# Designing a nanobody against tRNA-specific adenosine deaminase

Target, tRNA-specific adenosine deaminase: MPNTNRTPTPTGAPAPARAPDPVRDRWRAAMRLALDEAGQAVPGGDVPVGAVVLSADGTTVLGVGHNEREATGDPTAHAEVLAIRRAAAKTGQWRLSGCTLVVTLEPCTMCAGAIVLSRVDRVVYGARDEKAGAAGSLWDVVRDRRLNHRPEVIEGVLAEECAALLTDFFRGR

Starting nanobody (both chains are numbered sequentially): EVQLVESGGGLVQAGGSLRLSCVASGISSGLDSMAWYRQPPGNERDWVATIVDEYTLYADSVKGRFTVSRDNAKNTLYLQMNSLEPEDTATYYCWDSTRKIWGQGTLVTVSS

In silico complex, binder last:
Amino acid sequence: MPNTNRTPTPTGAPAPARAPDPVRDRWRAAMRLALDEAGQAVPGGDVPVGAVVLSADGTTVLGVGHNEREATGDPTAHAEVLAIRRAAAKTGQWRLSGCTLVVTLEPCTMCAGAIVLSRVDRVVYGARDEKAGAAGSLWDVVRDRRLNHRPEVIEGVLAEECAALLTDFFRGR
Amino acid sequence: EVQLVESGGGLVQAGGSLRLSCVASGISSGLDSMAWYRQPPGNERDWVATIVDEYTLYADSVKGRFTVSRDNAKNTLYLQMNSLEPEDTATYYCWDSTRKIWGQGTLVTVSS
């Protein structure tokens, strides 16, 4: 059943600016950095996932990481784990209270556990992982009520670009 | 064709200041997602600062000393560098994260 009742936008009007989304917009800069970091995994043959850990005020990067499983032979070398470890080393403490983890792909179960144990206040991710995601897609380990810490979760920051990076990587193989 | 050209580098004493510029040409929509990177002599290129919309991020090593900003009327990205240290010596590059374009670089040398 065709629907032709929509009136087209008048010609000659300037295209509207991107609509503000304050919940997500504040994390776009960190996600952009995480995307650039993710690209660094590709020469070593690693899936391009990138992560950053932000200070409590959200303006300083305490740690960055990208997948290094192929590059180092370490099965736990996910972007999130490396970024968390580097941030903890930088601050001299294991508790990353007040911090935000930003990652291009929804964390898996391993990284969800690391995230909770690191005590970050917040996880921000880009693309969903329908097959292995543990921050809402297949599981929700990050917010499991039985755990003694439950970060806030914000999804979908630069989601299309985050997904495209993965799609492009697998097409190039 | 979009091009990014950095300028403002030079030799400066420790404790001094410099302001780098990155002028974009061949664009009509302004600068959206921009960053500064630096490559110390003989080392990998390191991230310094990012600006998207009005939000800025800094590497811990430069926080409080460096300020990234832009003027979209001039299609120009800036990096104000204060309290410079010898460890800040590097070639500085601007990066357009959306268009995936690097500038040519401008050398900053901080002498002790």

All structures and binding changes here come from computer predictions of each variant's interface, not from measurements.

## Design 1: S33→A and T56→A

The starting nanobody is the first template. Its S33, in CDR1, rests against target R32, and its T56, in CDR2, grazes target T59. With these substitutions, is the binder expected to become less sticky?

Prediction: No, it becomes stickier, and this design becomes the template. The alanines keep the same contacts, suggesting that neither hydroxyl is needed. Either substitution could account for the gain.

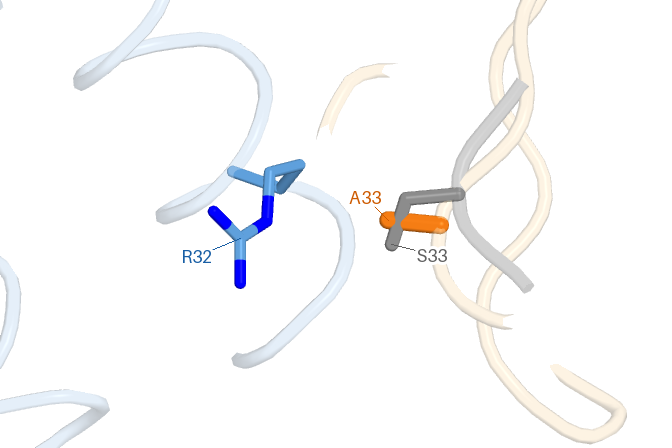
S33→A beside target R32; in all close-ups, the old side chain is gray, the new one orange and target residues blue. Here and below, any dashes link polar atoms that lie close in one sampled model; some don't hold up in repeat predictions, and the text doesn't count them.

## Design 2: T98→I

Binder T98, in CDR3, brushes target R32. True or false: T98→I weakens predicted binding.

Prediction: False, binding strengthens, and the template takes on I98. Isoleucine lightly touches target R32 and E161, while binder K100 now lies near the like-charged R32. The larger nonpolar side chain may cover the interface edge better, though such light contacts explain little.

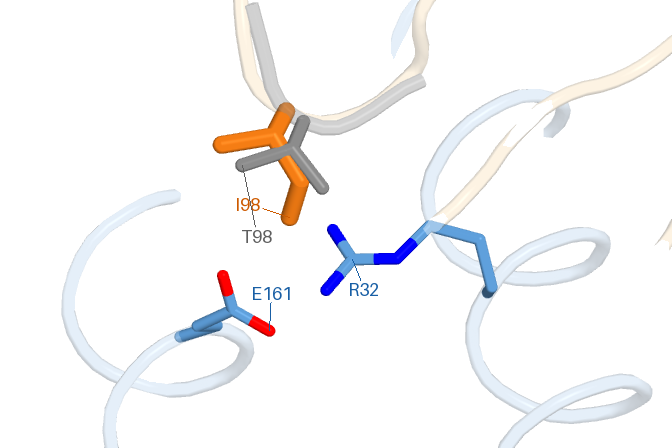
T98→I with target R32 and E161.

## Design 3: D32→E and Y55→Q

Binder D32, in CDR1, has no lasting target contact, while Y55, in CDR2, lies against target D25 and R26. Do these substitutions make the modelled binder stick better?

Prediction: Yes, binding improves, and both join the template. E32 forms a salt bridge with target R28, plausibly through its longer reach. Q55 still rests on R26 and hydrogen-bonds to the backbone of D25 and R26. Either or both could be responsible.

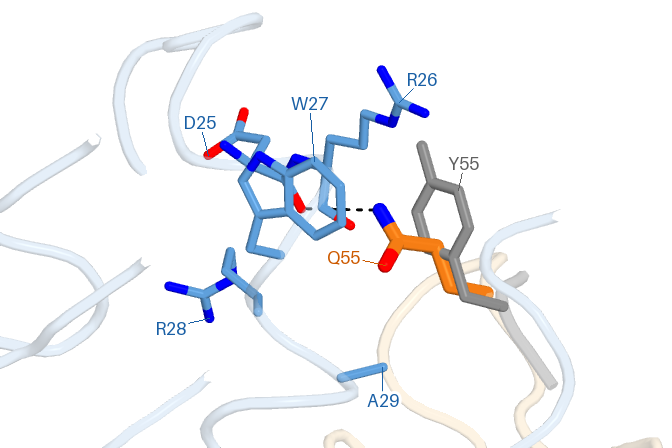
Y55→Q with target D25 through A29.

## Design 4: D53→Y and S97→W

Binder D53, in CDR2, forms salt bridges with target R18 and R28. S97, in CDR3, sits against target R32 and hydrogen-bonds to D36. Does this pair help or harm predicted binding?

Prediction: It harms it greatly, so the template stays. No reliable complex emerges. Lost charge pairing and crowding by the large rings are both plausible causes.

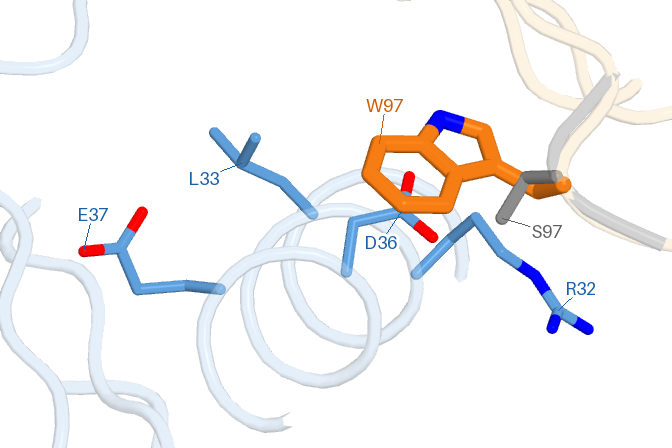
S97→W, overlaid on the template's pose, with target R32, L33, D36 and E37.

## Design 5: A59→P and S97→N

Binder A59, in CDR2, makes no regular target contact, and S97 hydrogen-bonds to target D36. Suppose both substitutions go in: is that a predicted upgrade?

Prediction: No, a steep downgrade, with no dependable placement of the binder. Proline might distort the backbone beside binder Y58, which pairs with the target, or asparagine might fit serine's space poorly.

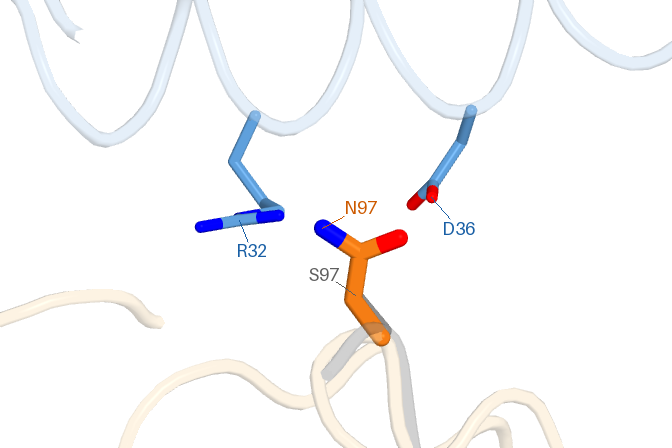
S97→N, overlaid on the template's pose, with target R32 and D36.

## Design 6: E32→K

Binder E32 pairs with target R28. With lysine here, is the binder expected to become less sticky?

Prediction: Yes, less sticky, and the template keeps E32. K32 finds no stable partner, and binder D53 loses its salt bridge to R18, although Q55 gains contact with target A29. A positive charge probably suits this arginine-rich patch poorly.

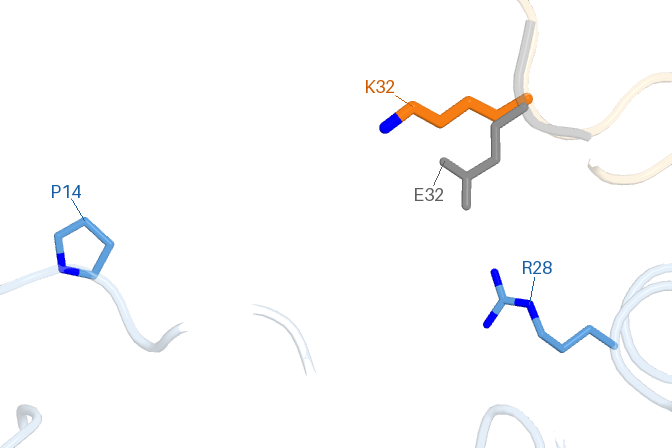
E32→K with target P14 and R28.

## Design 7: T50→V

Binder T50, in CDR2, only skims target A29 and L33. True or false: T50→V weakens predicted binding.

Prediction: True, and by a lot. V50 grazes only A29. Binder E32 loses its salt bridge to R28, and Q55 gives up its D25 hydrogen bond and R26 packing while settling against A29. Valine has nearly threonine's shape, so the missing hydroxyl may have helped position the binding loops.

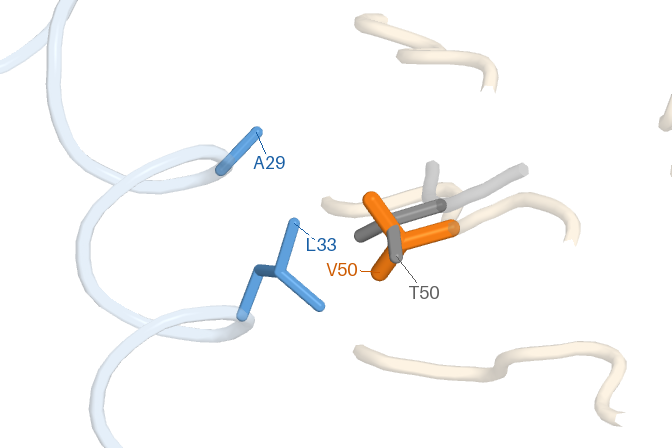
T50→V with target A29 and L33.

## Design 8: D53→L and I101→F

Binder D53 pairs with target R18 and R28, whereas I101, in CDR3, has no consistent target contact. Do these substitutions make the modelled binder stick better?

Prediction: No, binding becomes much worse. The binder shifts on the target, and neither new residue holds a contact. Leucine's inability to form salt bridges is the likelier cause, but F101 may contribute.

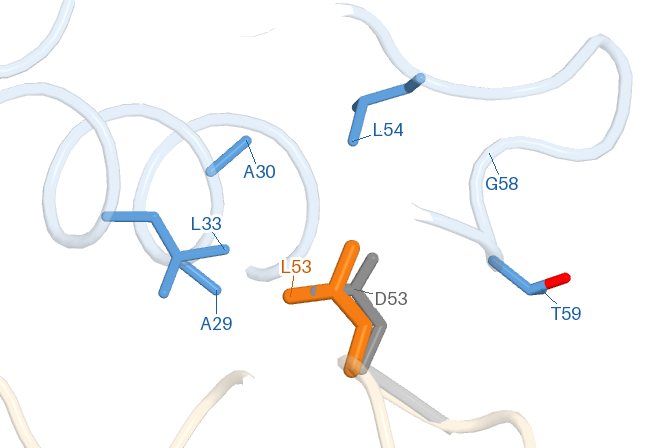
D53→L, with the old binder overlaid on the new pose, near target A29, A30, L33, L54, G58 and T59.

## Design 9: D53→N and Y58→E

Binder D53 engages target R18 and R28, and Y58, in CDR2, makes backbone-to-backbone hydrogen bonds with target T59 and V61. Does this pair help or harm predicted binding?

Prediction: It harms it severely, leaving no trustworthy arrangement of the complex. Asparagine keeps aspartate's size without its charge, and glutamate might unsettle the backbone pairing. Their effects cannot be separated.

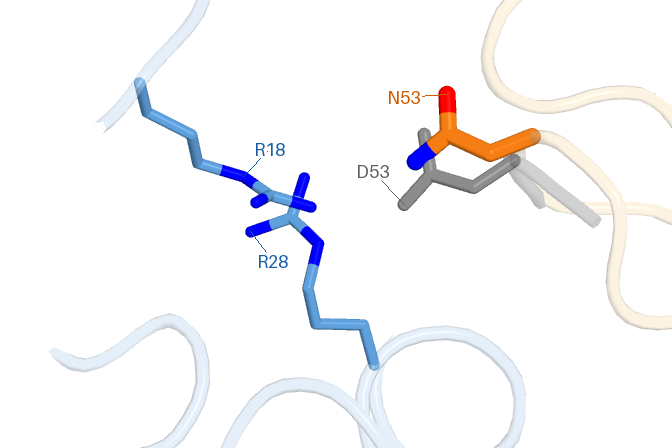
D53→N, overlaid on the template's pose, with target R18 and R28.

## Design 10: D53→Q

Here only binder D53, the partner of target R18 and R28, changes. Would glutamine be a predicted upgrade?

Prediction: No, a major downgrade. Q53 keeps no lasting target contact. This lone substitution suggests that polarity cannot replace the negative charge, which fits the results with tyrosine, leucine and asparagine.

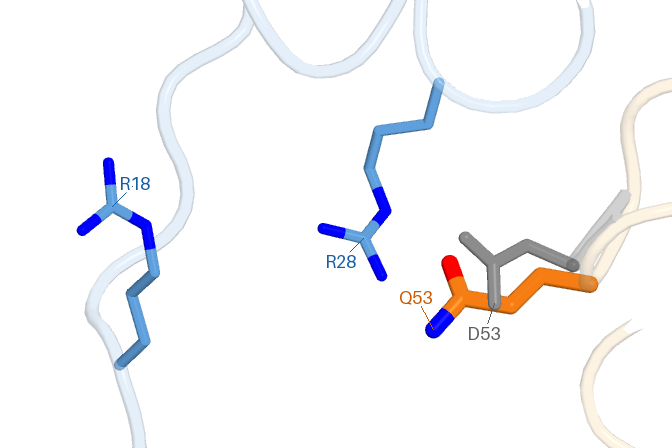
D53→Q with target R18 and R28.

## Design 11: Y58→F and S97→W

Binder Y58 pairs through its backbone with target T59 and V61, and S97 contacts target R32 and D36. With these substitutions, is the binder expected to become less sticky?

Prediction: Yes, far less sticky, and its position becomes uncertain. Phenylalanine removes only a hydroxyl, so bulky tryptophan is the stronger suspect, though it is not tested alone.

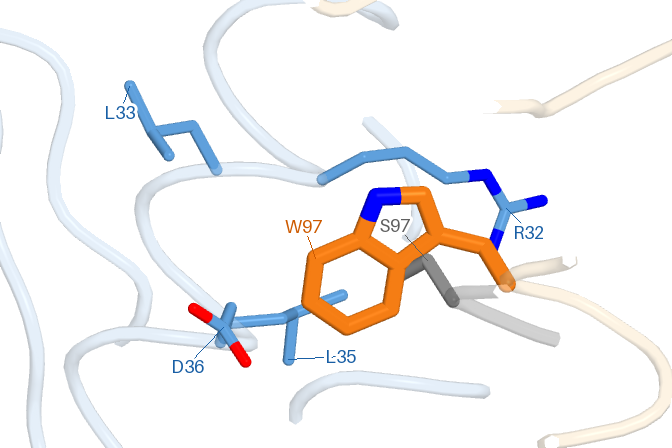
S97→W with target R32, L33, L35 and D36.

## Design 12: L57→N and I98→N

Binder L57, in CDR2, nestles among target A29, A30, L54, T59 and V61, while I98 grazes R32 and E161. True or false: these substitutions weaken predicted binding.

Prediction: True, drastically, and no convincing complex forms. A polar amide probably suits L57's largely nonpolar pocket badly, and losing I98 may add to the cost.

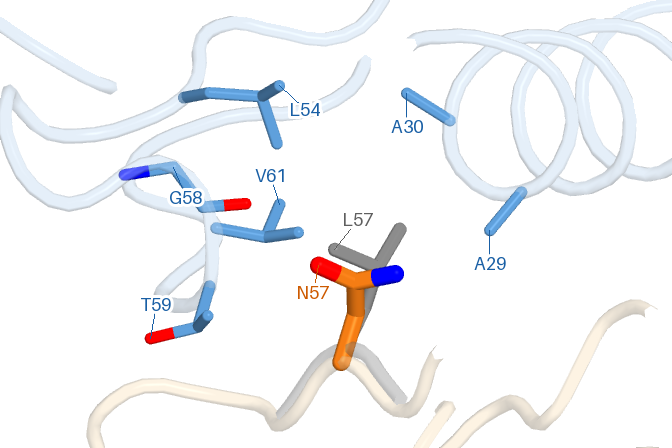
L57→N, overlaid on the template's pose, with target A29, A30, L54, G58, T59 and V61.

## Design 13: V52→Y

Binder V52, in CDR2, lies against target R28, A29 and R32. Does tyrosine make the modelled binder stick better?

Prediction: No, binding is far worse. Y52 hydrogen-bonds to R28 and rests on R28 and A29, but leaves R32. Binder E32 loses target R28, D53 loses R18, and L57 loses L54. The ring seems too large, disturbing more than its hydrogen bond repays.

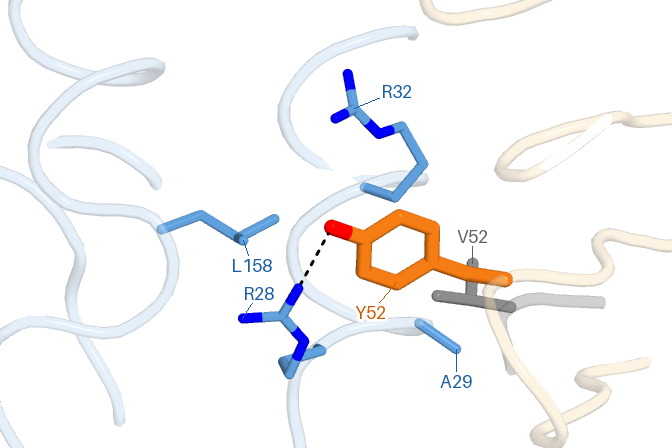
V52→Y with target R28, A29, R32 and L158.

## Design 14: A33→Y and A59→I

Binder A33 rests on target R32, and A59 has no persistent contact. Does this pair help or harm predicted binding?

Prediction: It harms it. Y33 stays against R32 and hydrogen-bonds to R28, I59 brushes target V61, and binder E32 loses its salt bridge. Tyrosine may displace E32 from R28, though I59 could share the blame.

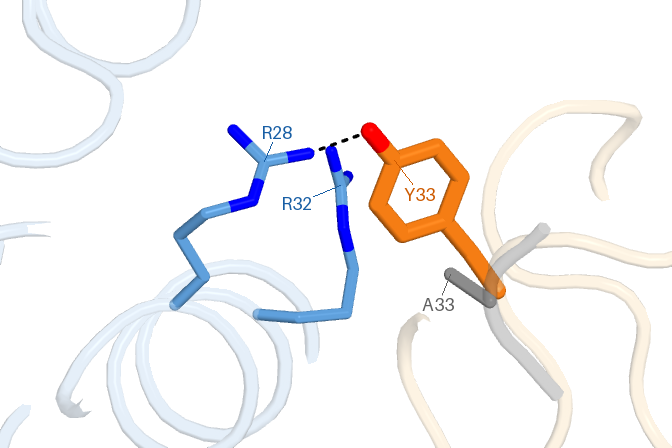
A33→Y with target R28 and R32.

## Design 15: Y58→F and R99→H

Binder Y58 bonds to the backbone of target T59 and V61, while R99, in CDR3, has no regular partner on the target. Would these substitutions be a predicted upgrade?

Prediction: No, a downgrade, so the template stands. F58 preserves the backbone bonds and H99 gains no lasting contact, so the contacts leave the decline unexplained.

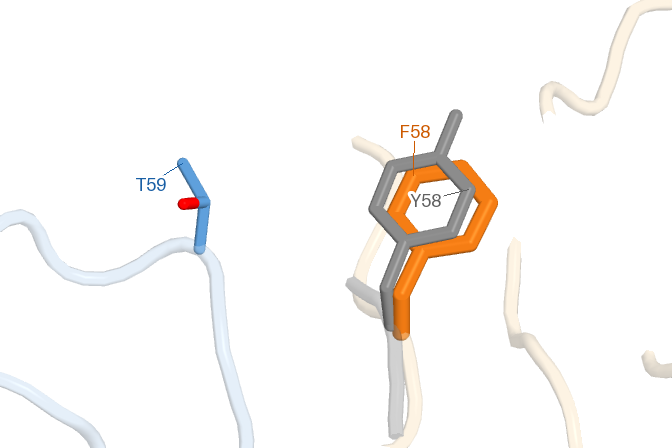
Y58→F with target T59.

## What the predictions favor

Design 3 is the best overall, carrying D32→E, S33→A, Y55→Q, T56→A and T98→I. Its interface is confidently modelled, and its predicted binding is far better than the starting nanobody's.

Final sequence: EVQLVESGGGLVQAGGSLRLSCVASGISSGLEAMAWYRQPPGNERDWVATIVDEQALYADSVKGRFTVSRDNAKNTLYLQMNSLEPEDTATYYCWDSIRKIWGQGTLVTVSS

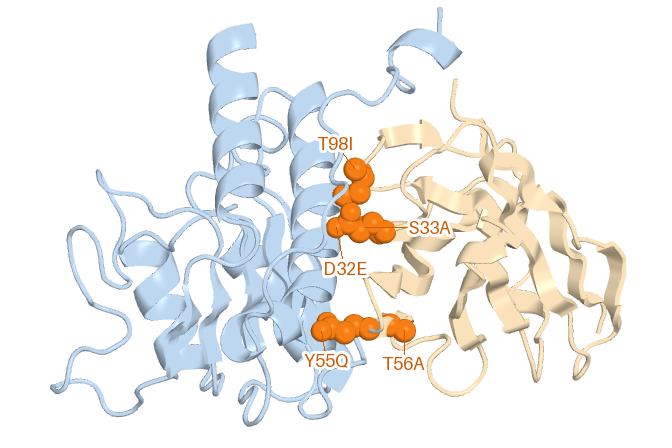
The final complex, with the target pale blue, the binder pale orange and side chains that differ from the start as orange spheres.

The predictions favor acidic binder residues facing target R18 and R28: aspartate at 53 and glutamate at 32. Along the target helix, they favor compact A33, V52 and S97 against R32, with Q55 bonding to the backbone of D25 and R26. Binder S97 and W95 hydrogen-bond to target D36, and isoleucine beats threonine at 98.

The target's nonpolar patch around A30, L33, L54 and V61 is covered by binder L57 and W47, beside Y58's backbone pairing with T59 and V61. Binder T50 is worth keeping despite its light contact.

The clearest things to avoid are a neutral residue at 53, lysine at 32, valine at 50 and tyrosine at 52. Bulk at 33 or 97 and a polar residue at 57 also look unfavorable, though these appear only in paired substitutions.